# Mutating an antibody Fv against a Planctomycetota VOC family protein

The target was a VOC family protein from a Planctomycetota bacterium, possibly a single domain of it. The site was a largely hydrophobic stretch of strand, with neighboring loops and a helical patch.

Target sequence: MFSGFSHVMMWTSDFDRALKWYTEMLGCSVLFSAPPHYAALRLDSAGVNIALHPSETDGKDVGHGPMPYFKTDNIEETLKALEAKGVKVGKIQQEGPTKFASFWDSEGNALGVQQ

Starting Fv, with heavy chain (HC) as VH and light chain (LC) as VL: VH: QVQLVQSGAEVKKPGSSVKVSCKASGGTSKVYIISWVRQAPGQGLEWMGGIVLNYDMANYAQKFQGRVTITADESTSTAYMELSSLRSEDTAVYYCARRDLATSIEEILKGPYDEIWGQGTTVTVSS VL: QSALTQPASVSASPGQSITISCTGTSSDFGKYSIVSWYQQHPGKAPKLLIFDDSKRASGVSHRFSGSKSGNTASLTISGLQAEDEADYYCSSSLGILKTVFGTGTKVTVL

Backbone model:
């Protein structure tokens, strides 16, 4: 059976811009980078690895992959911080006690946050 | 002063396997690629495959899929290439080559590029 | 066999310039392809000359220059010298572990 989680793959059409976004806007550290072919990144606060890989479908796969969700202790403050950096954010939605929202990377790939 | 030292020459019979080692000494990066490239007598260079050391990633040229296995021992900074079901056409000099990868934003920005080749290992396949 | 086509040989006199072509398919030279060039003297391992299509490796003379346009890459050696007599290979990489070499070009200094 599975022995652990490896990474989430994010497709890119502009590799350098995506690398900058994930390191500067999302705060990932670099495990290794081989531009323009691959980057292995780590978001330590969330305990997750993120890989950047250029589109193999001339951009058709960009924005159509899985949508990773991150936890936050304060969704309002998190979205405000992301928006202050210039990140595109969606509206907070609520289902029972759970609040959640979307935000998007430089490529238009969707990510989620929940409280 | 990074150096790559490969194992010695081998003479093999058809149908057997060979395992060539490539040991890195010196170096400034924790993550690097080892590529394996062969050259038959009087012929050109042929990429066989490679591995990212200190990361779980390997790939092979389609021609060698199923016959080649590239592995690494990170504790000794050694990569291995094993080629099975040897034929006379596999007689060649086998090279390893190392390329360091950036492991920080600073290294991406400064990145002096360097690629180091081993001395080559002659493998002769004859009956 | 390598997939990239190079001329089998090129020759010129000392002081002249030569250009070696390296031609592949659109899949060999896709959007994210990176071309490298190597020099190999007889009995020696290859030595990297050019990476990232046009950048010189450390310690490589400015007499060597590389370019890429469409499905063709080129290595130019200006001011040809006797020690430039060697075999030259291009390579194209489309992924971190996905490389193909050219057929090789023997350069002869007359």
């Amino acid at each position: 059976m599975f022995s652990g989680f490896s990474h989430v793959m994010m497709w890119t059409s502009d590799f350098d811009r995506a690398l900058k976004w994930y390191t500067e806007m999302l705060g990932c550290s670099v495990l290794f980078s081989a531009p323009p072919h691959y980057a292995a990144l780590r978001l330590d606060s969330a305990g997750v690895n993120i890989a950047l890989h250029p589109s193999e479908t001339d951009g058709k796969d960009v924005g159509h992959g899985p949508m990773p969700y991150f936890k936050t202790d304060n969704i309002e403050e998190t979205l405000k911080a992301l928006e202050a950096k210039g990140v595109k954010v969606g509206k907070i939605q609520q289902e029972g006690p759970t609040k959640f929202a979307s935000f998007w990377d430089s490529e238009g790939n969707a990510l989620g946050v929940q409280q | 002063q990074v150096q790559l030292v490969q194992s010695g020459a081998e003479v093999k019979k058809p149908g057997s396997s060979v395992k060539v080692s490539c040991k890195a000494s010196g170096g400034t990066s924790k993550v690097y690629i080892i590529s394996w490239v062969r050259q038959a007598p009087g012929q050109g260079l042929e990429w066989m495959g490679g591995i990212v050391l200190n990361y779980d990633m390997a790939n092979y040229a389609q021609k060698f899929q199923g016959r080649v296995t590239i592995t690494a021992d990170e504790s000794t900074s050694t990569a291995y290439m094993e080629l099975s079901s040897l034929r006379s056409e596999d007689t060649a000099v086998y090279y390893c080559a190392r390329r360091d990868l950036a492991t920080s934003i600073e290294e991406i920005l400064k990145g002096p590029y360097d690629e180091i080749w081993g001395q080559g290992t002659t493998v002769t396949v004859s009956s | 066999q390598s997939a990239l086509t190079q001329p089998a040989s090129v020759s010129a006199s000392p002081g002249q310039s030569i250009t070696i072509s390296c031609t592949g398919t659109s899949s060999d030279f896709g959007k994210y392809s990176i071309v490298s060039w190597y020099q190999q003297h007889p009995g020696k391992a290859p030595k990297l000359l050019i990476f990232d299509d046009s950048k010189r490796a450390s310690g490589v003379s400015h007499r060597f220059s590389g370019s890429k346009s469409g499905n063709t890459a080129s290595l130019t050696i200006s001011g040809l010298q006797a020690e430039d007599e060697a075999d030259y290979y291009c390579s194209s990489s489309l992924g971190i572990l996905k490389t193909v070499f050219g057929t090789g070009t023997k350069v002869t200094v007359l």

Numbering ran sequentially along each chain, and residues without HC or LC belong to the target. All structures and binding outcomes were predicted, and none was measured.

Initially, HC Val31, Val52, Tyr55, Leu101 and Thr103 surrounded Phe32, while the light chain met the target around Pro36 and His37. Each candidate was built from the running best and compared with it.

## LC Tyr32 to Ile and LC Leu94 to Tyr

Predicted affinity held about level. In CDR-L1, LC Ile32 lost the tyrosine's hydrogen bond to the Ser13 backbone and its Pro36 contact, but still reached Pro54 and bonded to His37 through its own backbone. LC position 94, in CDR-L3, only grazed His37 with either residue.

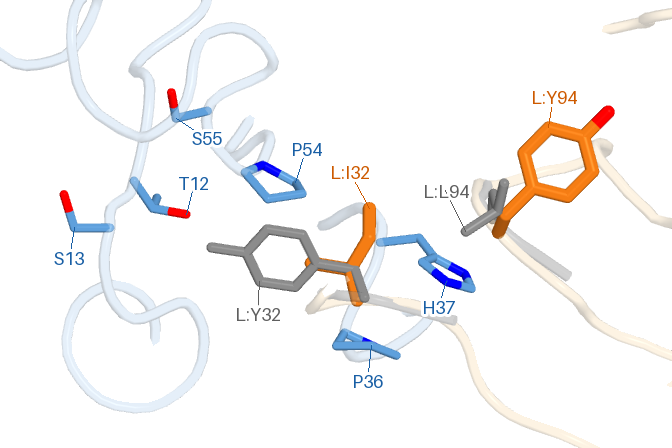
LC Tyr32 to Ile and LC Leu94 to Tyr near Ser13, His37 and Pro54, with old side chains gray, new ones orange and target residues blue. In every panel, a dashed line is a polar contact in that particular model; the description keeps to bonds found in a majority of the models.

## HC Ile108 to Val and LC Tyr32 to Asn

The calculation had no clear preference. HC Val108, in CDR-H3, traded Val30 and Ser33 for Leu19. LC Asn32 kept Pro54 and the backbone bond to His37, again suggesting that the ring and the Ser13 bond were dispensable.

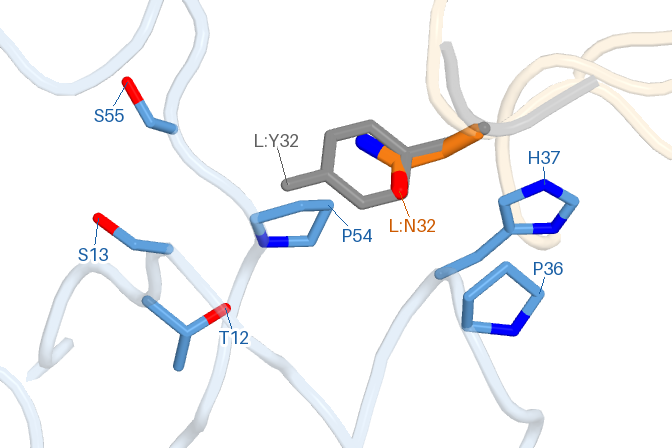
LC Tyr32 to Asn near Ser13, Pro36, His37 and Pro54.

## HC Asp56 to Gly and HC Ile108 to Val

The predicted effect was neutral. HC position 56, in CDR-H2, had no lasting target contact before or after. HC Val108 again shifted to Leu19, and HC Ile105 left Thr23.

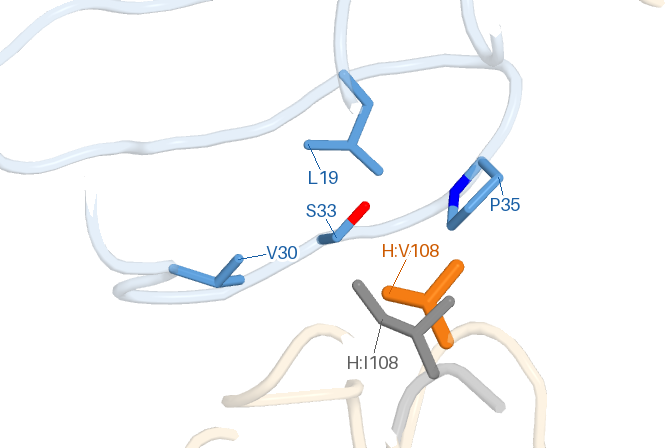
HC Ile108 to Val beside Leu19, Val30 and Ser33.

## HC Met57 to Glu and LC Ile96 to Gly

Predicted affinity fell sharply. HC Glu57 only brushed Tyr38, where methionine had rested. LC Gly96 gave up isoleucine's contacts with Phe32, Ala34 and Tyr38, and LC Tyr32 lost its His37 bond. Stripping both hydrophobic partners from Tyr38 was a plausible cause.

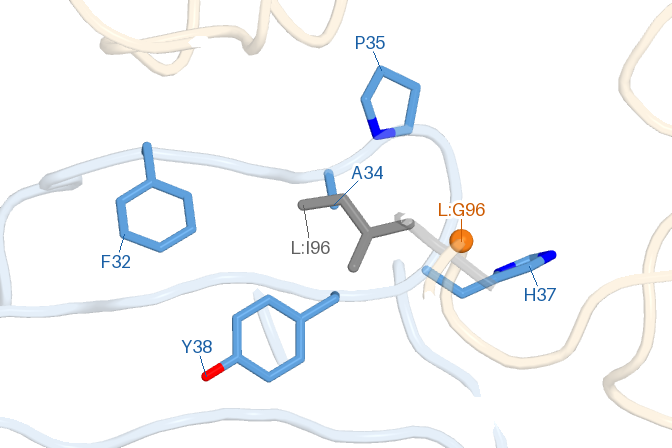
LC Ile96 to Gly near Phe32, Ala34 and Tyr38.

## LC Tyr32 to Phe and LC Ile34 to Phe

This candidate was predicted to bind far more weakly. LC Phe32 lost only the Ser13 bond, and LC Phe34 kept the Pro36 and His37 contacts, so the contacts did not explain the drop. Because that bond had been expendable earlier, suspicion fell on the added bulk at LC position 34.

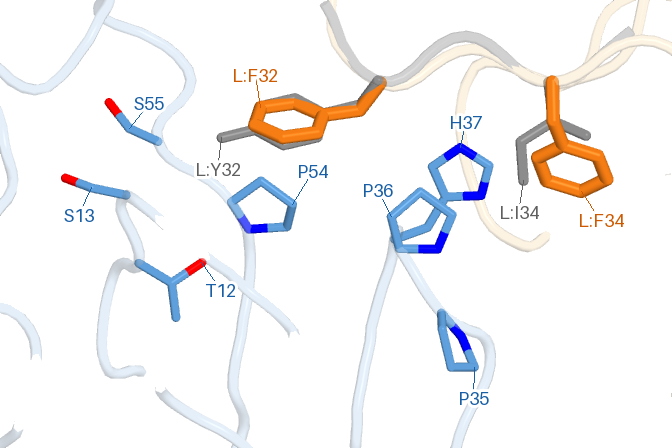
LC Tyr32 to Phe and LC Ile34 to Phe around Pro36 and His37.

## HC Ser104 to Phe and LC Ile96 to Trp

The calculation strongly disfavored the pair. No reliable binding geometry emerged, leaving the new contacts unknown. HC Ser104 had skimmed Val30 and LC Ile96 had nestled against Phe32, Ala34 and Tyr38; a large ring may have crowded either spot.

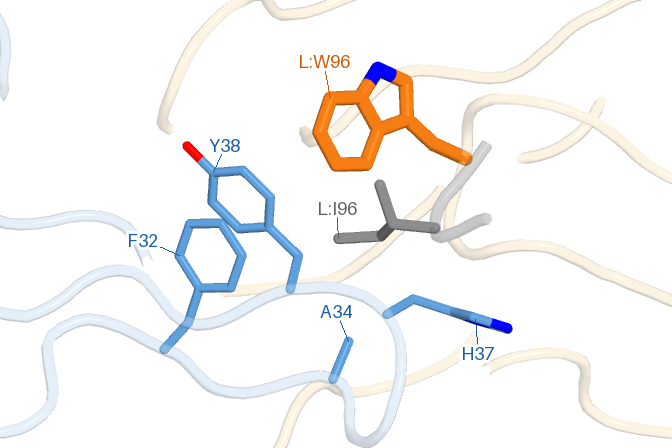
LC Ile96 to Trp, overlaid on the earlier design's pose, near Phe32, Ala34 and Tyr38.

## HC Tyr55 to Phe and HC Ser104 to Thr

Predicted binding was essentially unchanged. HC Phe55 stayed against Phe32 and exchanged Ala40 for Leu31, so the hydroxyl appeared unnecessary. HC Thr104, like serine, lay at the fringe of Val30.

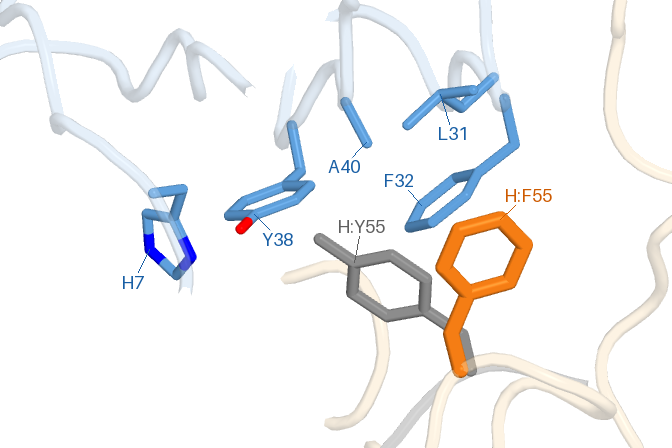
HC Tyr55 to Phe beside Leu31, Phe32 and Ala40.

## HC Leu101 to Ile and LC Leu94 to Ile

The candidate roughly tied with the running best by the score. HC Ile101 preserved the Phe32 contact, as might be expected of a similarly sized aliphatic residue. LC Ile94 remained marginal to His37, and HC Tyr55 lost Ala40.

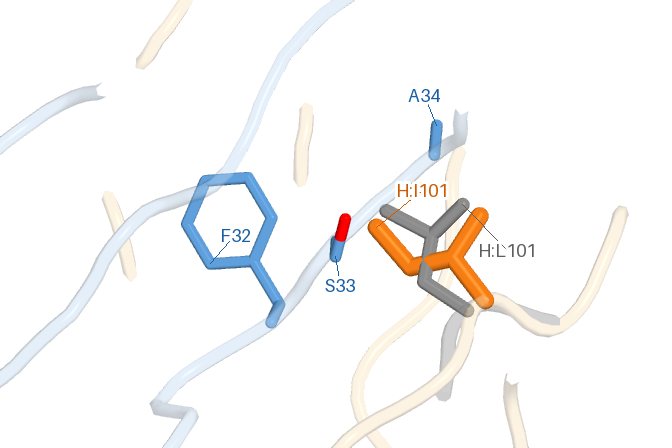
HC Leu101 to Ile beside Phe32, Ser33 and Ala34.

## HC Ile105 to Met and LC Ile96 to Leu

Predicted affinity rose, and this candidate became the running best. HC Ile105 had touched only Thr23, whereas the longer, flexible methionine also reached Leu19 and Val30. LC Leu96 retained Tyr38 but released Phe32 and Ala34. Fuller coverage of the helical patch was a likely explanation, though neither mutation was tested alone.

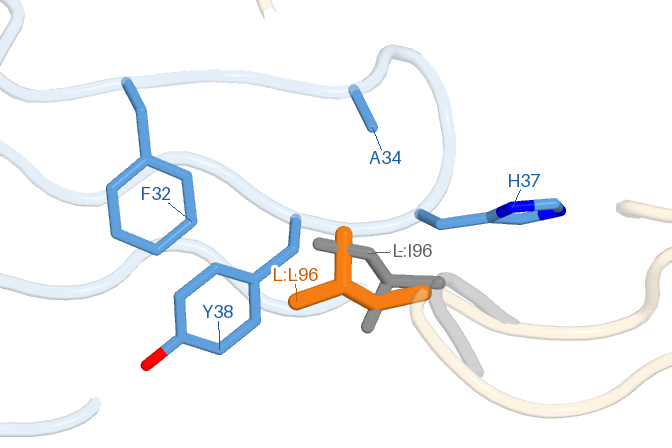
LC Ile96 to Leu near Phe32, Ala34 and Tyr38.

## HC Tyr55 to Asp and HC Ile108 to Leu

The predicted effect was negative. HC Asp55 still touched Phe32, and HC Leu108 kept Ser33 and Pro35, the isoleucine's partners in the running best. The unchanged contacts offered no explanation, although a carboxylate would be a poor neighbor for a phenyl ring.

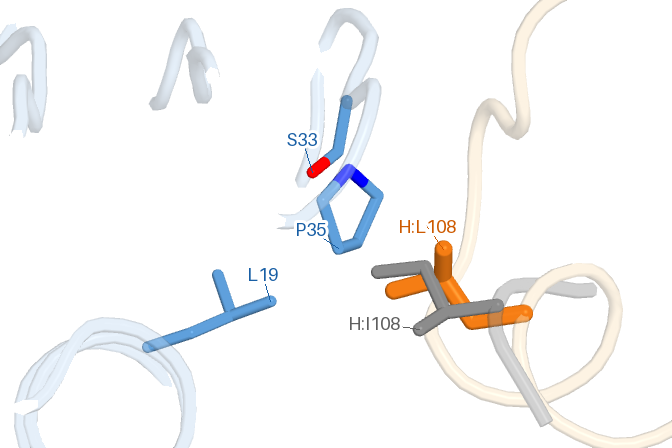
HC Ile108 to Leu near Leu19, Ser33 and Pro35.

## LC Tyr32 to Leu and LC Leu94 to Arg

Neither design was clearly superior by the score. LC Leu32 dropped Pro36 but held Pro54 and the backbone bond to His37. LC Arg94 hardly met His37, which may be why a charge was tolerated there.

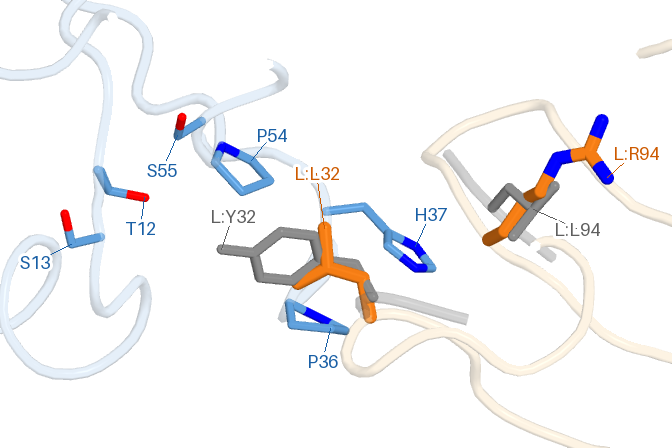
LC Tyr32 to Leu and LC Leu94 to Arg near Pro36, His37 and Pro54.

## HC Pro112 to Lys and LC Ile34 to Leu

This pair was predicted to bind more tightly and was carried forward into the running best. HC position 112, in CDR-H3, made no persistent target contact with either residue, and LC Leu34 met Pro36 and His37 as isoleucine had. The gain was not evident from these contacts; a subtler fit or altered loop flexibility might have contributed.

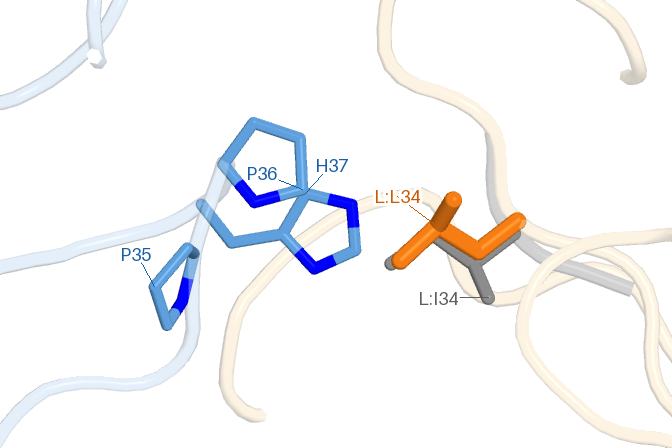
LC Ile34 to Leu beside Pro35, Pro36 and His37.

## HC Ser104 to Arg and HC Ile108 to Leu

Predicted affinity fell. HC Arg104 made no more of Val30 than serine had. HC Ile108 by now spanned Leu19, Val30, Ser33 and Pro35, and leucine kept only the last two. Leucine had appeared in both weaker candidates altered here, hinting that β-branching suited this position.

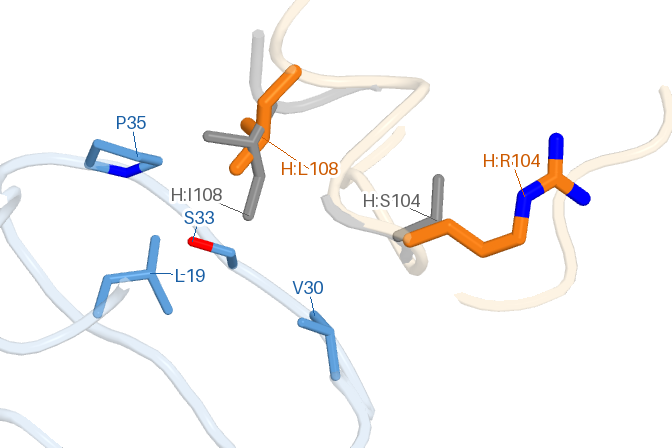
HC Ser104 to Arg and HC Ile108 to Leu near Leu19, Val30, Ser33 and Pro35.

## LC Gly95 to Tyr and LC Leu96 to Asn

The predicted effect was strongly negative. LC Tyr95 reached His53 and hydrogen-bonded to Glu56, but glycine's backbone bond to His37 disappeared, as did that of LC Tyr32. Polar LC Asn96 lost Tyr38. The new contacts apparently could not replace those anchors.

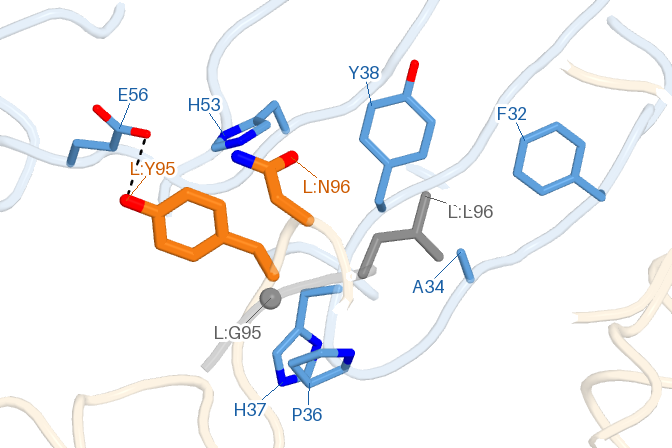
LC Gly95 to Tyr and LC Leu96 to Asn near His37, Tyr38, His53 and Glu56.

## HC Leu101 to Phe and LC Leu34 to Thr

By the score, this candidate was far inferior. HC Phe101 added Ala34 to its Phe32 contact, but HC Met105 lost Leu19 and HC Ile108 lost Pro35. The smaller, polar LC Thr34 kept Pro36 and lost His37. A displaced CDR-H3, thinner cover on His37, or both could have been responsible.

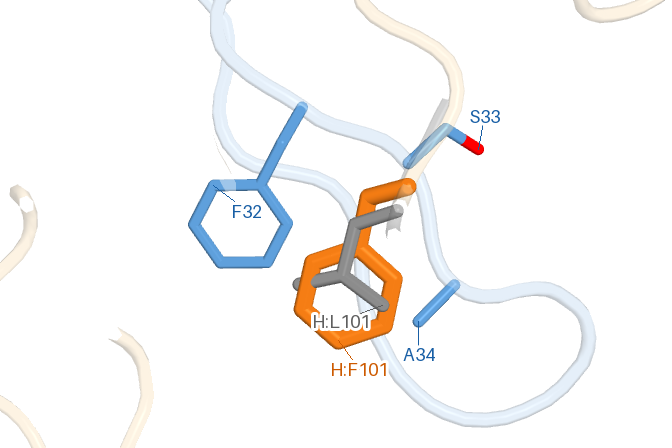
HC Leu101 to Phe beside Phe32, Ser33 and Ala34.

## HC Ala102 to Leu and HC Ser104 to Met

These mutations were disfavored by the calculation. HC Leu102 kept the main-chain hydrogen bond with Ser33, while HC Met104 lost serine's faint Val30 contact and HC Ile108 left Leu19. The extra bulk may have nudged CDR-H3 without gaining a grip of its own.

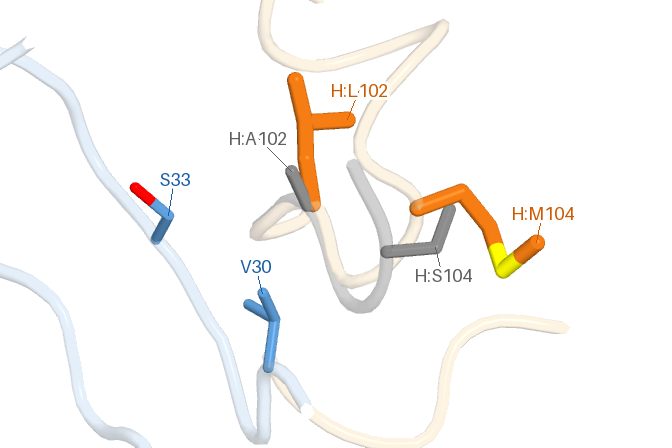
HC Ala102 to Leu and HC Ser104 to Met near Val30 and Ser33.

## The overall best and what the target wanted

The best design carried HC Ile105 to Met, HC Pro112 to Lys, LC Ile34 to Leu and LC Ile96 to Leu. It was predicted to bind more tightly than the start, with a confidently modelled interface.

Final sequence: VH: QVQLVQSGAEVKKPGSSVKVSCKASGGTSKVYIISWVRQAPGQGLEWMGGIVLNYDMANYAQKFQGRVTITADESTSTAYMELSSLRSEDTAVYYCARRDLATSMEEILKGKYDEIWGQGTTVTVSS VL: QSALTQPASVSASPGQSITISCTGTSSDFGKYSLVSWYQQHPGKAPKLLIFDDSKRASGVSHRFSGSKSGNTASLTISGLQAEDEADYYCSSSLGLLKTVFGTGTKVTVL

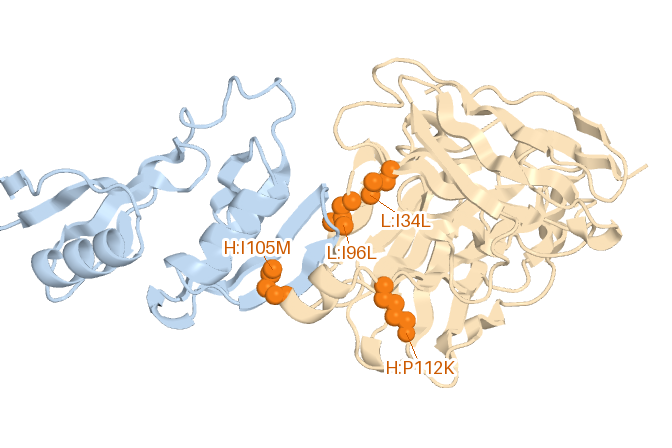
The final complex, with the target pale blue, the binder pale orange and side chains that differ from the start as orange spheres.

The predictions favored hydrophobic cover held in place by backbone hydrogen bonds. Phe32 was enclosed by HC Val31, Val52 and Thr103, an aromatic residue at HC 55, and leucine or isoleucine at HC 101. The patch around Leu19, Thr23 and Val30 suited methionine at HC 105 and a β-branched residue at HC 108. Tyr38 took HC Met57 and a medium aliphatic residue at LC 96, and Pro36 and His37 took a similar one at LC 34. Backbone bonds tied HC Ala102 to Ser33, and LC Tyr32, Ser93 and Gly95 to His37. The side chains at LC 32 and 94 tolerated variety.

Because mutations came in pairs, the cautions remained inferences. The predictions argued against acidic residues at HC 55 or 57, leucine at HC 108, added bulk at HC 101, 102 or 104 or LC 95, and much smaller, polar or aromatic replacements at LC 34 or 96.